# Designing a minibinder for protein translation factor SUI1 homolog

Target sequence: MKVEFLLSEDEGGICPNCGLPRDLCVCETIAQEEAQIKVDVERRKWGRMYTVLSGFDKAVDLDDLSSQLKSKLACGGAAKHGHIELQGDHRGRIEDVLSDLGFPPEMIKIDWSNRPGRR

Starting binder sequence: PSRVERLAFLIIEAGYDEELDEEMKNTILAEISAMKRSANYREEARELKNILKKEDPEFADDLRIEAGVNDDLDDEAVVDVLERIVKRALN

This is the structural model for those sequences.
Amino acid sequence: MKVEFLLSEDEGGICPNCGLPRDLCVCETIAQEEAQIKVDVERRKWGRMYTVLSGFDKAVDLDDLSSQLKSKLACGGAAKHGHIELQGDHRGRIEDVLSDLGFPPEMIKIDWSNRPGRR
Amino acid sequence: PSRVERLAFLIIEAGYDEELDEEMKNTILAEISAMKRSANYREEARELKNILKKEDPEFADDLRIEAGVNDDLDDEAVVDVLERIVKRALN
């Protein structure tokens, strides 16, 4: 029997996915085994391409992670509601950079279907 | 509409144009340059920022992302970021 959980616990709270107290919740463990960090690109105005990273465990400090990604990739970016946006198409390097930061390649799914922007 | 307002709408509408050519880029850059030389530059930069945030809030947020900062951009920093984006649009 498998218990499906989609979100990590909050400190001292009730897990919004399963409704159990945090001390009894196993969502973090199951989510990490099934979690996929999705990497995609979005075309923005003025020919800008952004790399969008989503699917992070709630326990991940996205502000800190985005700062490290911006530094390693030498690009602009910001953490947003549950995801990170980076200026440019970084699909070619993001797997190695994330691996150095503790996210092994098996957690990462890159969507190559979108082509780079025209300019 | 004011001169700044017309420039703001031009920037917003040209951003949808995937075939932006060199002449349009240079026209927008010339208008930005003229605004930066204006005696009213601070006031015009504020007006431009406010129009962008009102009319295209997602693009206004993209300017912050392009600058790599977590806080709202200063009025004149918005103009500098716009200038860089337009200069790079055909590269």
């Amino acid at each position: 029997m498998k218990v499906e959980f989609l979100l990590s616990e909050d400190e001292g709270g009730i897990c919004p996915n399963c409704g159990l107290p945090r001390d009894l919740c196993v969502c973090e463990t199951i989510a990490q085994e099934e979690a996929q960090i999705k990497v995609d690109v979005e075309r923005r105005k003025w020919g800008r391409m952004y790399t969008v990273l989503s699917g992070f465990d709630k326990a991940v400090d996205l502000d800190d992670l985005s700062s490290q990604l911006k530094s390693k990739l030498a690009c602009g970016g910001a953490a947003k509601h549950g995801h990170i946006e980076l200026q440019g198409d970084h699909r070619g390097r993001i797997e190695d950079v994330l691996s150095d930061l503790g996210f092994p390649p098996e957690m990462i799914k890159i969507d190559w279907s979108n082509r780079p922007g025209r300019r | 509409p004011s001169r700044v307002e017309r420039l703001a709408f031009l920037i917003i509408e040209a951003g949808y144009d995937e075939e932006l050519d060199e002449e349009m880029k240079n026209t927008i850059l010339a208008e930005i340059s003229a605004m930066k030389r204006s005696a009213n530059y601070r006031e015009e930069a504020r007006e431009l920022k406010n129009i962008l945030k009102k009319e295209d809030p997602e693009f206004a947020d993209d300017l912050r992302i392009e600058a790599g900062v977590n806080d709202d951009l200063d009025d004149e920093a918005v103009v500098d970021v716009l200038e860089r984006i337009v200069k790079r649009a055909l590269n």

All structures and effects on binding described here come from computer prediction, not from measurement.

## The target's basic side chains

What does shortening an acidic residue in binder helix 4, E66→D, do?

Prediction: The variant is predicted to bind far better and becomes the current lead. Aspartate keeps the salt bridge to target R48 and the hydrogen bond to target Y50, but leaves target Q87, while binder D62 loses its backbone hydrogen bond to Y50. A shorter side chain may hold the charge more steadily, though the contacts do not explain so large a gain.

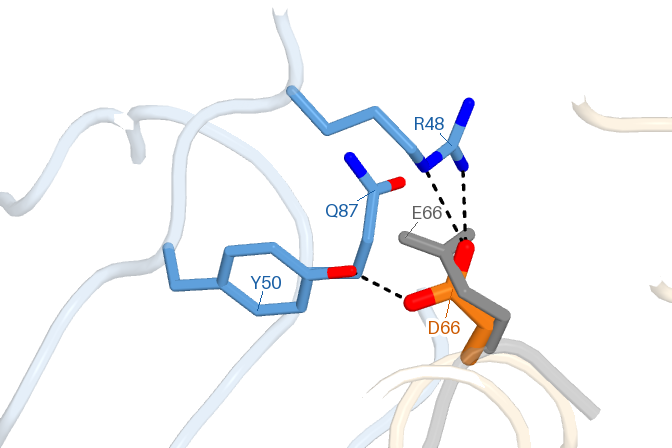
E66→D, with the old side chain in gray, the new one in orange, and target R48, Y50 and Q87 in blue. Each close-up shows one of several predicted models, with close polar atoms joined by dashes; a bond that most other predictions lack is treated as absent in the text.

How does D56→T + D61→Y, in a binder loop and helix 4, fare?

Prediction: Predicted affinity is much lower, and neither change is kept. Binder D56 and D61 form salt bridges with target K45 and K80, respectively. Threonine finds no lasting partner, and tyrosine merely rests against K80. Lost charge pairing is the likely cause, with each change's share unknown.

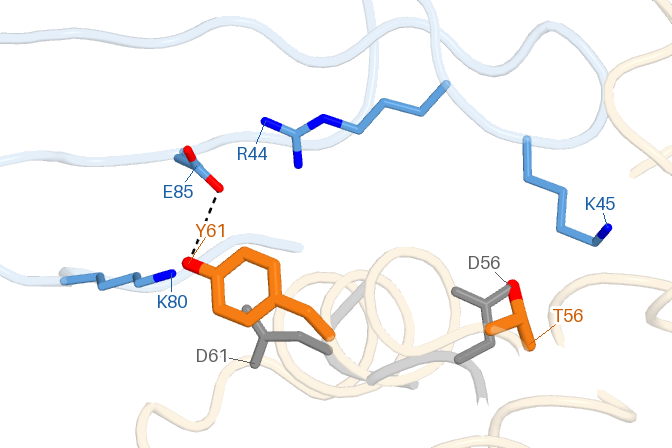
D56→T + D61→Y beside target R44, K45, K80 and E85.

What if the binder loop after helix 4 gains a side chain through G68→N?

Prediction: This is computed to be unfavorable, so glycine stays. Asparagine touches target G76, but glycine's backbone hydrogen bond to target K70 disappears, as does the one between the backbones of binder I65 and target G77. Binder N70 picks up a hydrogen bond to K70, apparently without making up the loss.

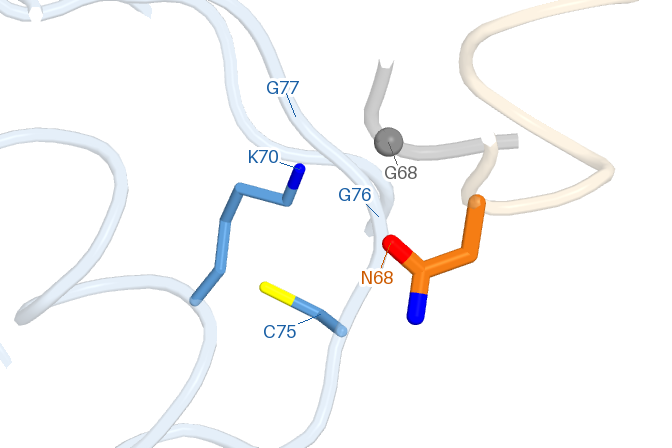
G68→N near target K70, C75, G76 and G77.

## Binder helix 5 and the loop before it

What comes of V78→I + A89→Q, both in binder helix 5?

Prediction: The pair is predicted to bind worse and is dropped. Binder position 78 has no stable target contact with either residue, and position 89 touches target W46 with both. Elsewhere, binder R84 comes near the like-charged target R48, and binder D66 loses its packing against target Y50, so the cost may be indirect.

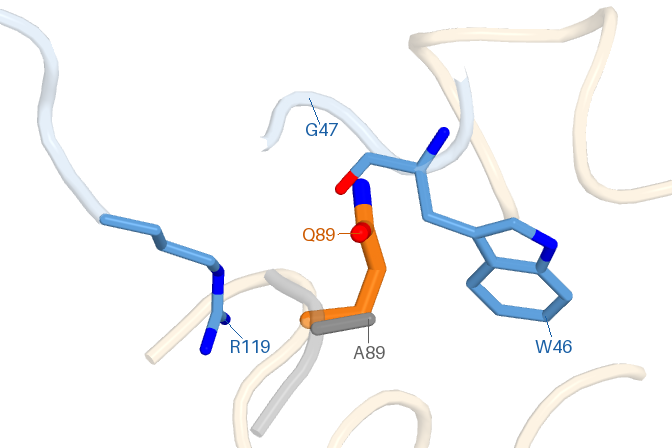
A89→Q with target W46, G47 and R119.

How does the binder respond to Y16→E in helix 1 together with a change in helix 5, giving Y16→E + R88→D?

Prediction: Predicted affinity is higher, and both changes join E66→D in the current lead. Glutamate keeps tyrosine's contact with target K45 and adds a salt bridge. Where arginine only grazes target R119, aspartate makes a backbone hydrogen bond to it and a salt bridge to target R48. Both acids plausibly suit this positive surface, but neither can be credited alone.

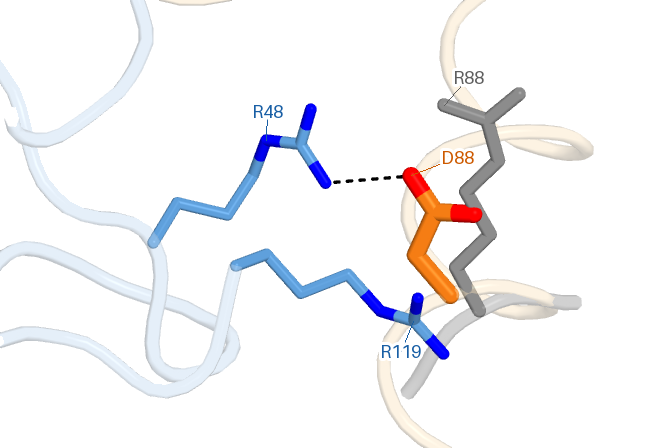
R88→D facing target R48 and R119.

What is the effect of N70→Y + I85→N, in the binder's loop and helix 5?

Prediction: It is computed to be highly unfavorable, and the current lead stands. Binder position 70 remains peripheral. At 85, asparagine still touches target W46 but replaces isoleucine's packing against target R48 with a hydrogen bond. Binder I11 and G15 also lose their backbone hydrogen bonds to W46. Added polarity may unsettle the tryptophan's pocket, although the tyrosine could contribute.

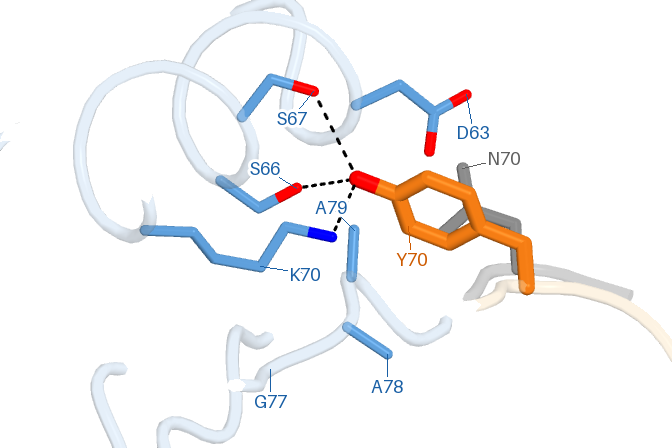
N70→Y amid target residues including D63, K70, A78 and A79.

What happens with an aromatic ring in that binder loop, G68→Y?

Prediction: The variant is predicted to bind worse and is set aside. Tyrosine lies along target A74, C75 and G76 and hydrogen bonds to the A74 backbone. As with asparagine, however, the backbone bonds from binder position 68 to target K70 and from binder I65 to target G77 vanish. Extra contact seems a poor trade for the original loop geometry.

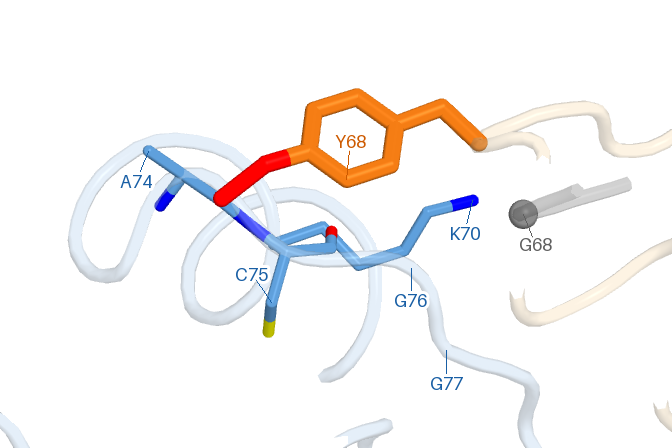
G68→Y alongside target K70 and A74 through G77.

## Target K45 to R48 and the surrounding interface

Does I12→S, in binder helix 1, make a difference?

Prediction: The change is predicted to be harmful, so isoleucine remains. Either residue only brushes target K45, yet with serine, binder E16 loses its packing and salt bridge to K45, and binder I11 its backbone hydrogen bond to target W46. Isoleucine may help position these neighbors.

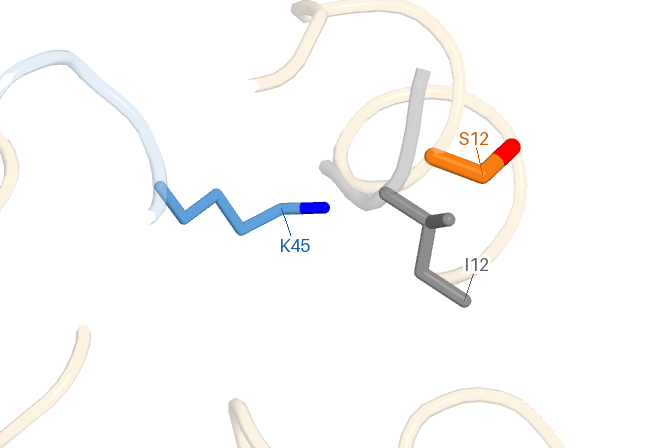
I12→S next to target K45.

What follows from swapping an acid for an amide in binder helix 5, D88→Q?

Prediction: Predicted affinity is about the same, and the current lead keeps aspartate. A hydrogen bond to target R48 replaces the salt bridge, and the backbone bond to target R119 goes. A neutral polar partner for R48 therefore appears sufficient here.

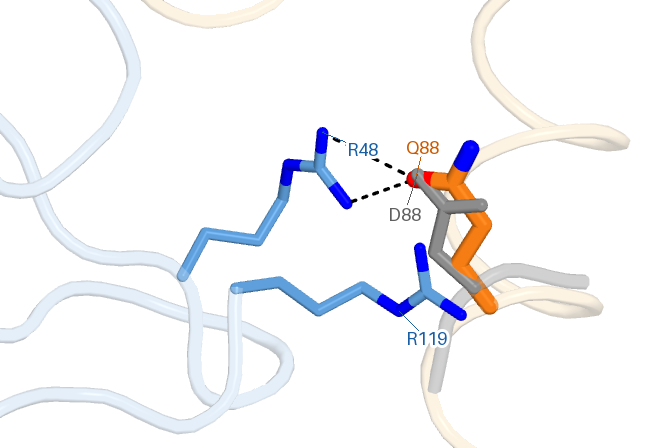
D88→Q with target R48 and R119.

What if binder helices 4 and 5 regain their starting residues through D66→E + D88→R?

Prediction: This variant is predicted to bind far worse and is not retained. Glutamate preserves the salt bridge to target R48 and adds a hydrogen bond to target Y50, which D66 no longer makes in the current lead. Arginine gives up aspartate's bonds to target R48 and R119 and puts positive charge near R48. Repulsion probably adds to the cost of undoing E66→D.

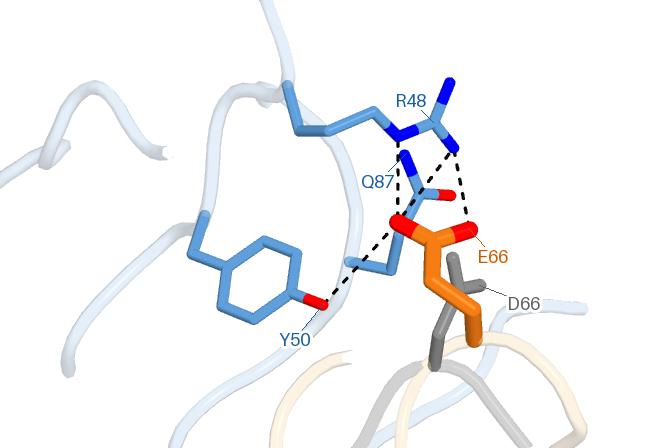
D66→E among target R48, Y50 and Q87.

How does an exchange of isomers in binder helix 1, I11→L, turn out?

Prediction: It is predicted to be harmless, with no gain, and is not adopted. Leucine reproduces isoleucine's packing and backbone hydrogen bond with target W46. The exact branching of this nonpolar side chain seems to matter little.

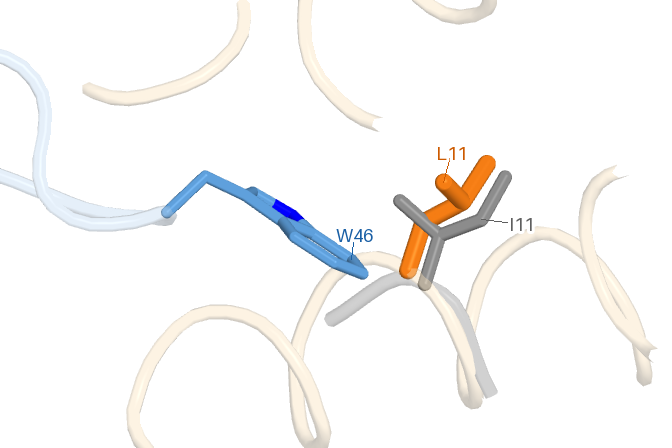
I11→L against target W46.

What does a negative charge in the binder loop after helix 4, V69→D, bring?

Prediction: Predicted affinity is lower, so valine stays. Valine makes only glancing contact with target G77 and A78, and aspartate with G77 alone. The new charge finds no partner, but the contacts offer no clear explanation.

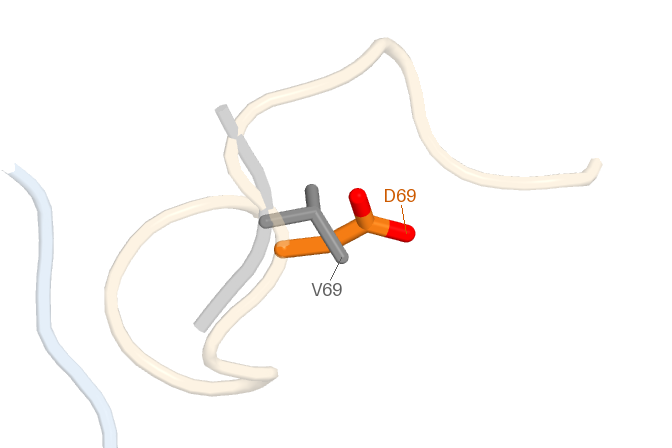
V69→D, with no target residue close enough to be drawn.

Does side-chain length matter for E16→D in binder helix 1?

Prediction: The variant is predicted to bind about as well, and the current lead retains glutamate. Aspartate stops packing against target K45 but preserves the salt bridge, suggesting that charge pairing matters more than reach here.

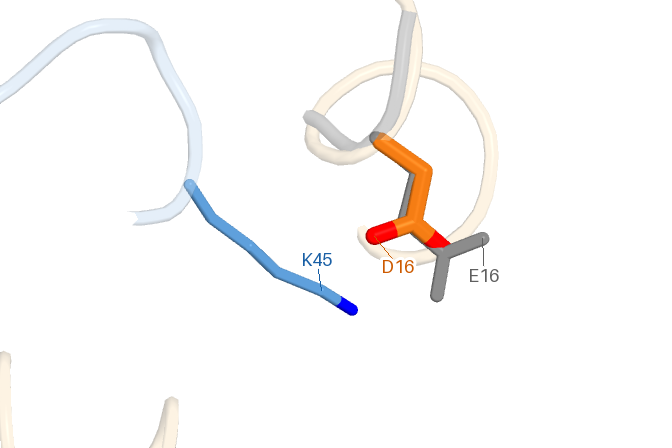
E16→D opposite target K45.

Where does V86→L + D88→R, in helix 5, leave the binder?

Prediction: The combination is computed to be unfavorable and is discarded. Leucine touches target W46 as valine does, while arginine again replaces the salt bridge to target R48 with a nearby like charge. Binder I11 and G15 lose their backbone hydrogen bonds to W46. Repulsion, a reshaped tryptophan pocket or both could be responsible.

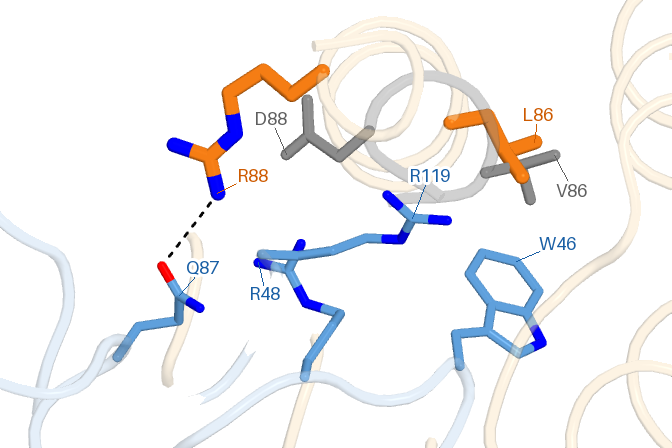
V86→L + D88→R near target W46, R48, Q87 and R119.

## Binder helix 4 and the interface edges

What happens when binder helix 4 takes a nonpolar residue, D66→L?

Prediction: Predicted affinity is far lower, and aspartate is kept. Leucine lies against target R48 and Q87 but cannot form aspartate's salt bridge with R48. Binder I65 also loses its backbone hydrogen bond to target G77. This site appears to need charge pairing, which packing does not replace.

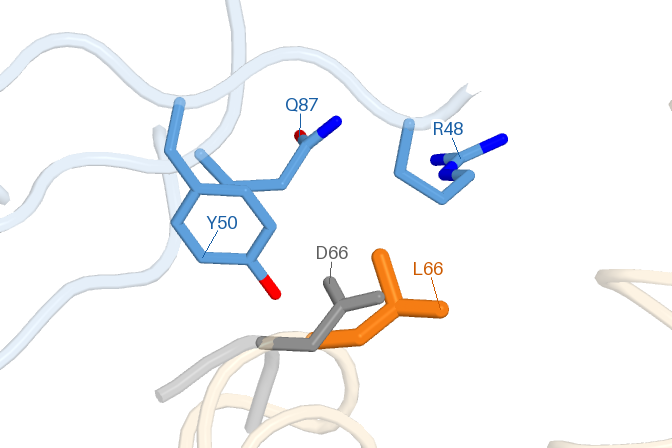
D66→L beside target R48, Y50 and Q87.

How does a polar residue at the adjacent binder position, I65→N, fare?

Prediction: The change is predicted to be very harmful and is rejected. Isoleucine fits against target Y50, G77 and E85, with a backbone hydrogen bond to G77. Asparagine still touches Y50 and G77 but loses that bond and the E85 contact. Isoleucine's nonpolar shape probably helps align the backbones.

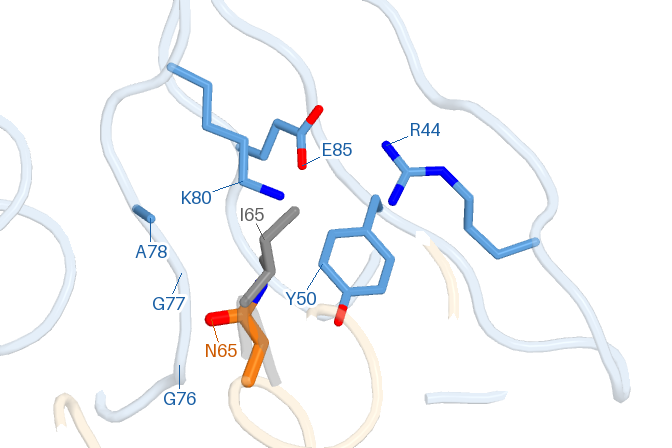
I65→N among target residues including Y50, G77 and E85.

What does histidine do in the binder loop, as G68→H?

Prediction: The variant is predicted to bind worse, leaving the current lead unchanged. Histidine meets target C75 and G76 and hydrogen bonds to the G76 backbone, but glycine's backbone bond to target K70 is gone. Every replacement tried here shares that loss, suggesting that glycine permits a backbone shape the others disfavor.

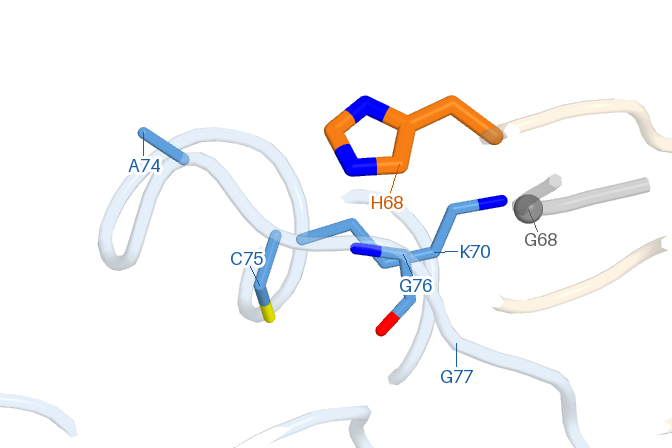
G68→H near target K70 and A74 through G77.

Does N91→S, at the binder's C-terminus, have an effect?

Prediction: It is computed to be roughly neutral and is not carried forward. Asparagine only skims target R119, and serine makes no persistent contact, so there seems little to lose.

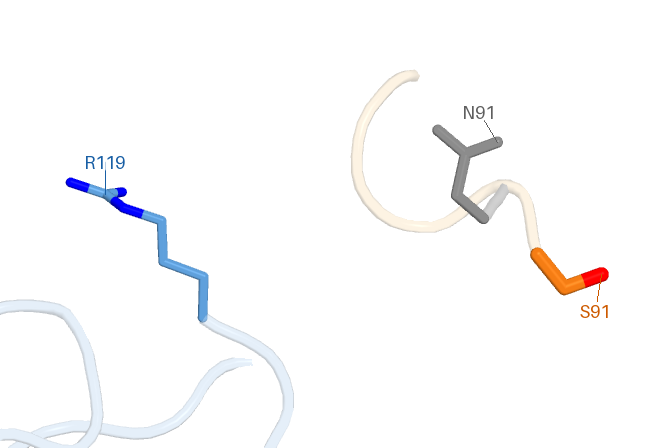
N91→S with target R119.

What results from enlarging nonpolar residues in binder helices 4 and 5, I65→F + V86→I?

Prediction: The pair is computed to be strongly unfavorable and is not kept. Binder position 86 still touches target W46. Phenylalanine spreads onto target G76 and A78, but loses isoleucine's contact with target E85 and backbone hydrogen bond to target G77. The ring may be too bulky for close backbone pairing, though neither change is tested alone.

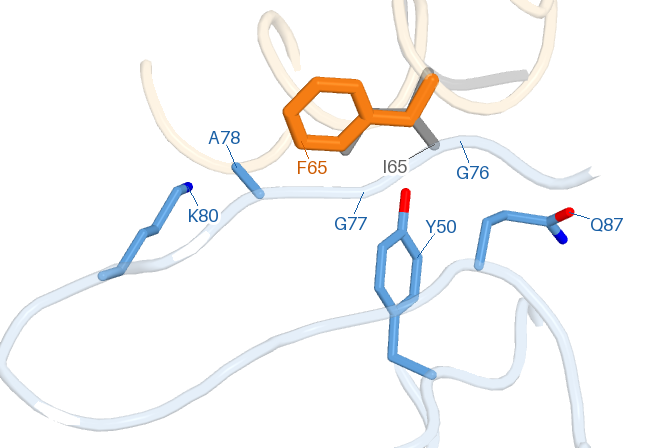
I65→F, with the old binder laid onto the new pose, near target Y50, G76, G77, A78, K80 and Q87.

## The whole interface

The best design overall carries Y16→E + E66→D + R88→D. It is predicted to bind far better than the starting binder, and its interface is modelled with confidence.

Final binder sequence: PSRVERLAFLIIEAGEDEELDEEMKNTILAEISAMKRSANYREEARELKNILKKEDPEFADDLRIDAGVNDDLDDEAVVDVLERIVKDALN

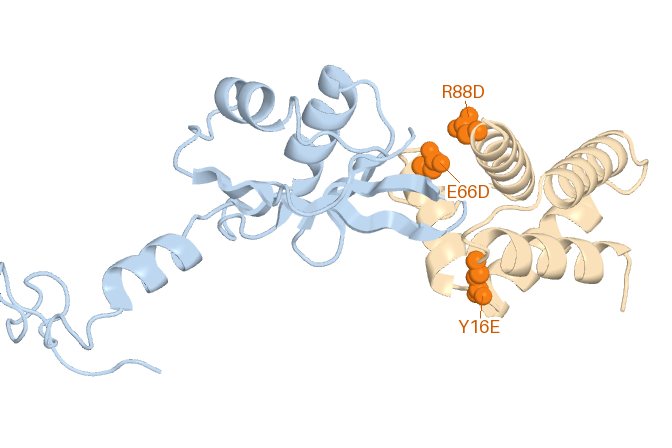
The final complex, with the target in pale blue, the binder in pale orange and side chains that differ from the start as orange spheres.

## What this target wants from a binder

The predictions favor acidic side chains opposite the target's basic ones. The clearest case is binder position 66, facing target R48, where aspartate is far preferable to glutamate or leucine. Binder position 16 accepts either acid opposite target K45, and position 88 accepts aspartate or glutamine, whereas both variants restoring arginine there have lower predicted affinity. Binder D56, D61 and D62 pair with target K45, K80 and R44, respectively, and replacing D56 and D61 together is strongly disfavored.

They also favor a largely nonpolar pocket for target W46, lined by binder I11, A14, I28, F59, I85, V86 and A89, with backbone hydrogen bonds from I11 and G15. Leucine serves equally at 11. Asparagine at 85 and larger residues at 86 or 89 deserve caution, though each appears only alongside another change.

Near target Y50, G77 and K70, the predictions favor isoleucine at binder position 65 and glycine at 68, with their backbone hydrogen bonds intact. They argue against asparagine at 65, against trading G68 for extra side-chain contact, and against serine at binder position 12 or aspartate at 69, even though those last positions scarcely reach the target.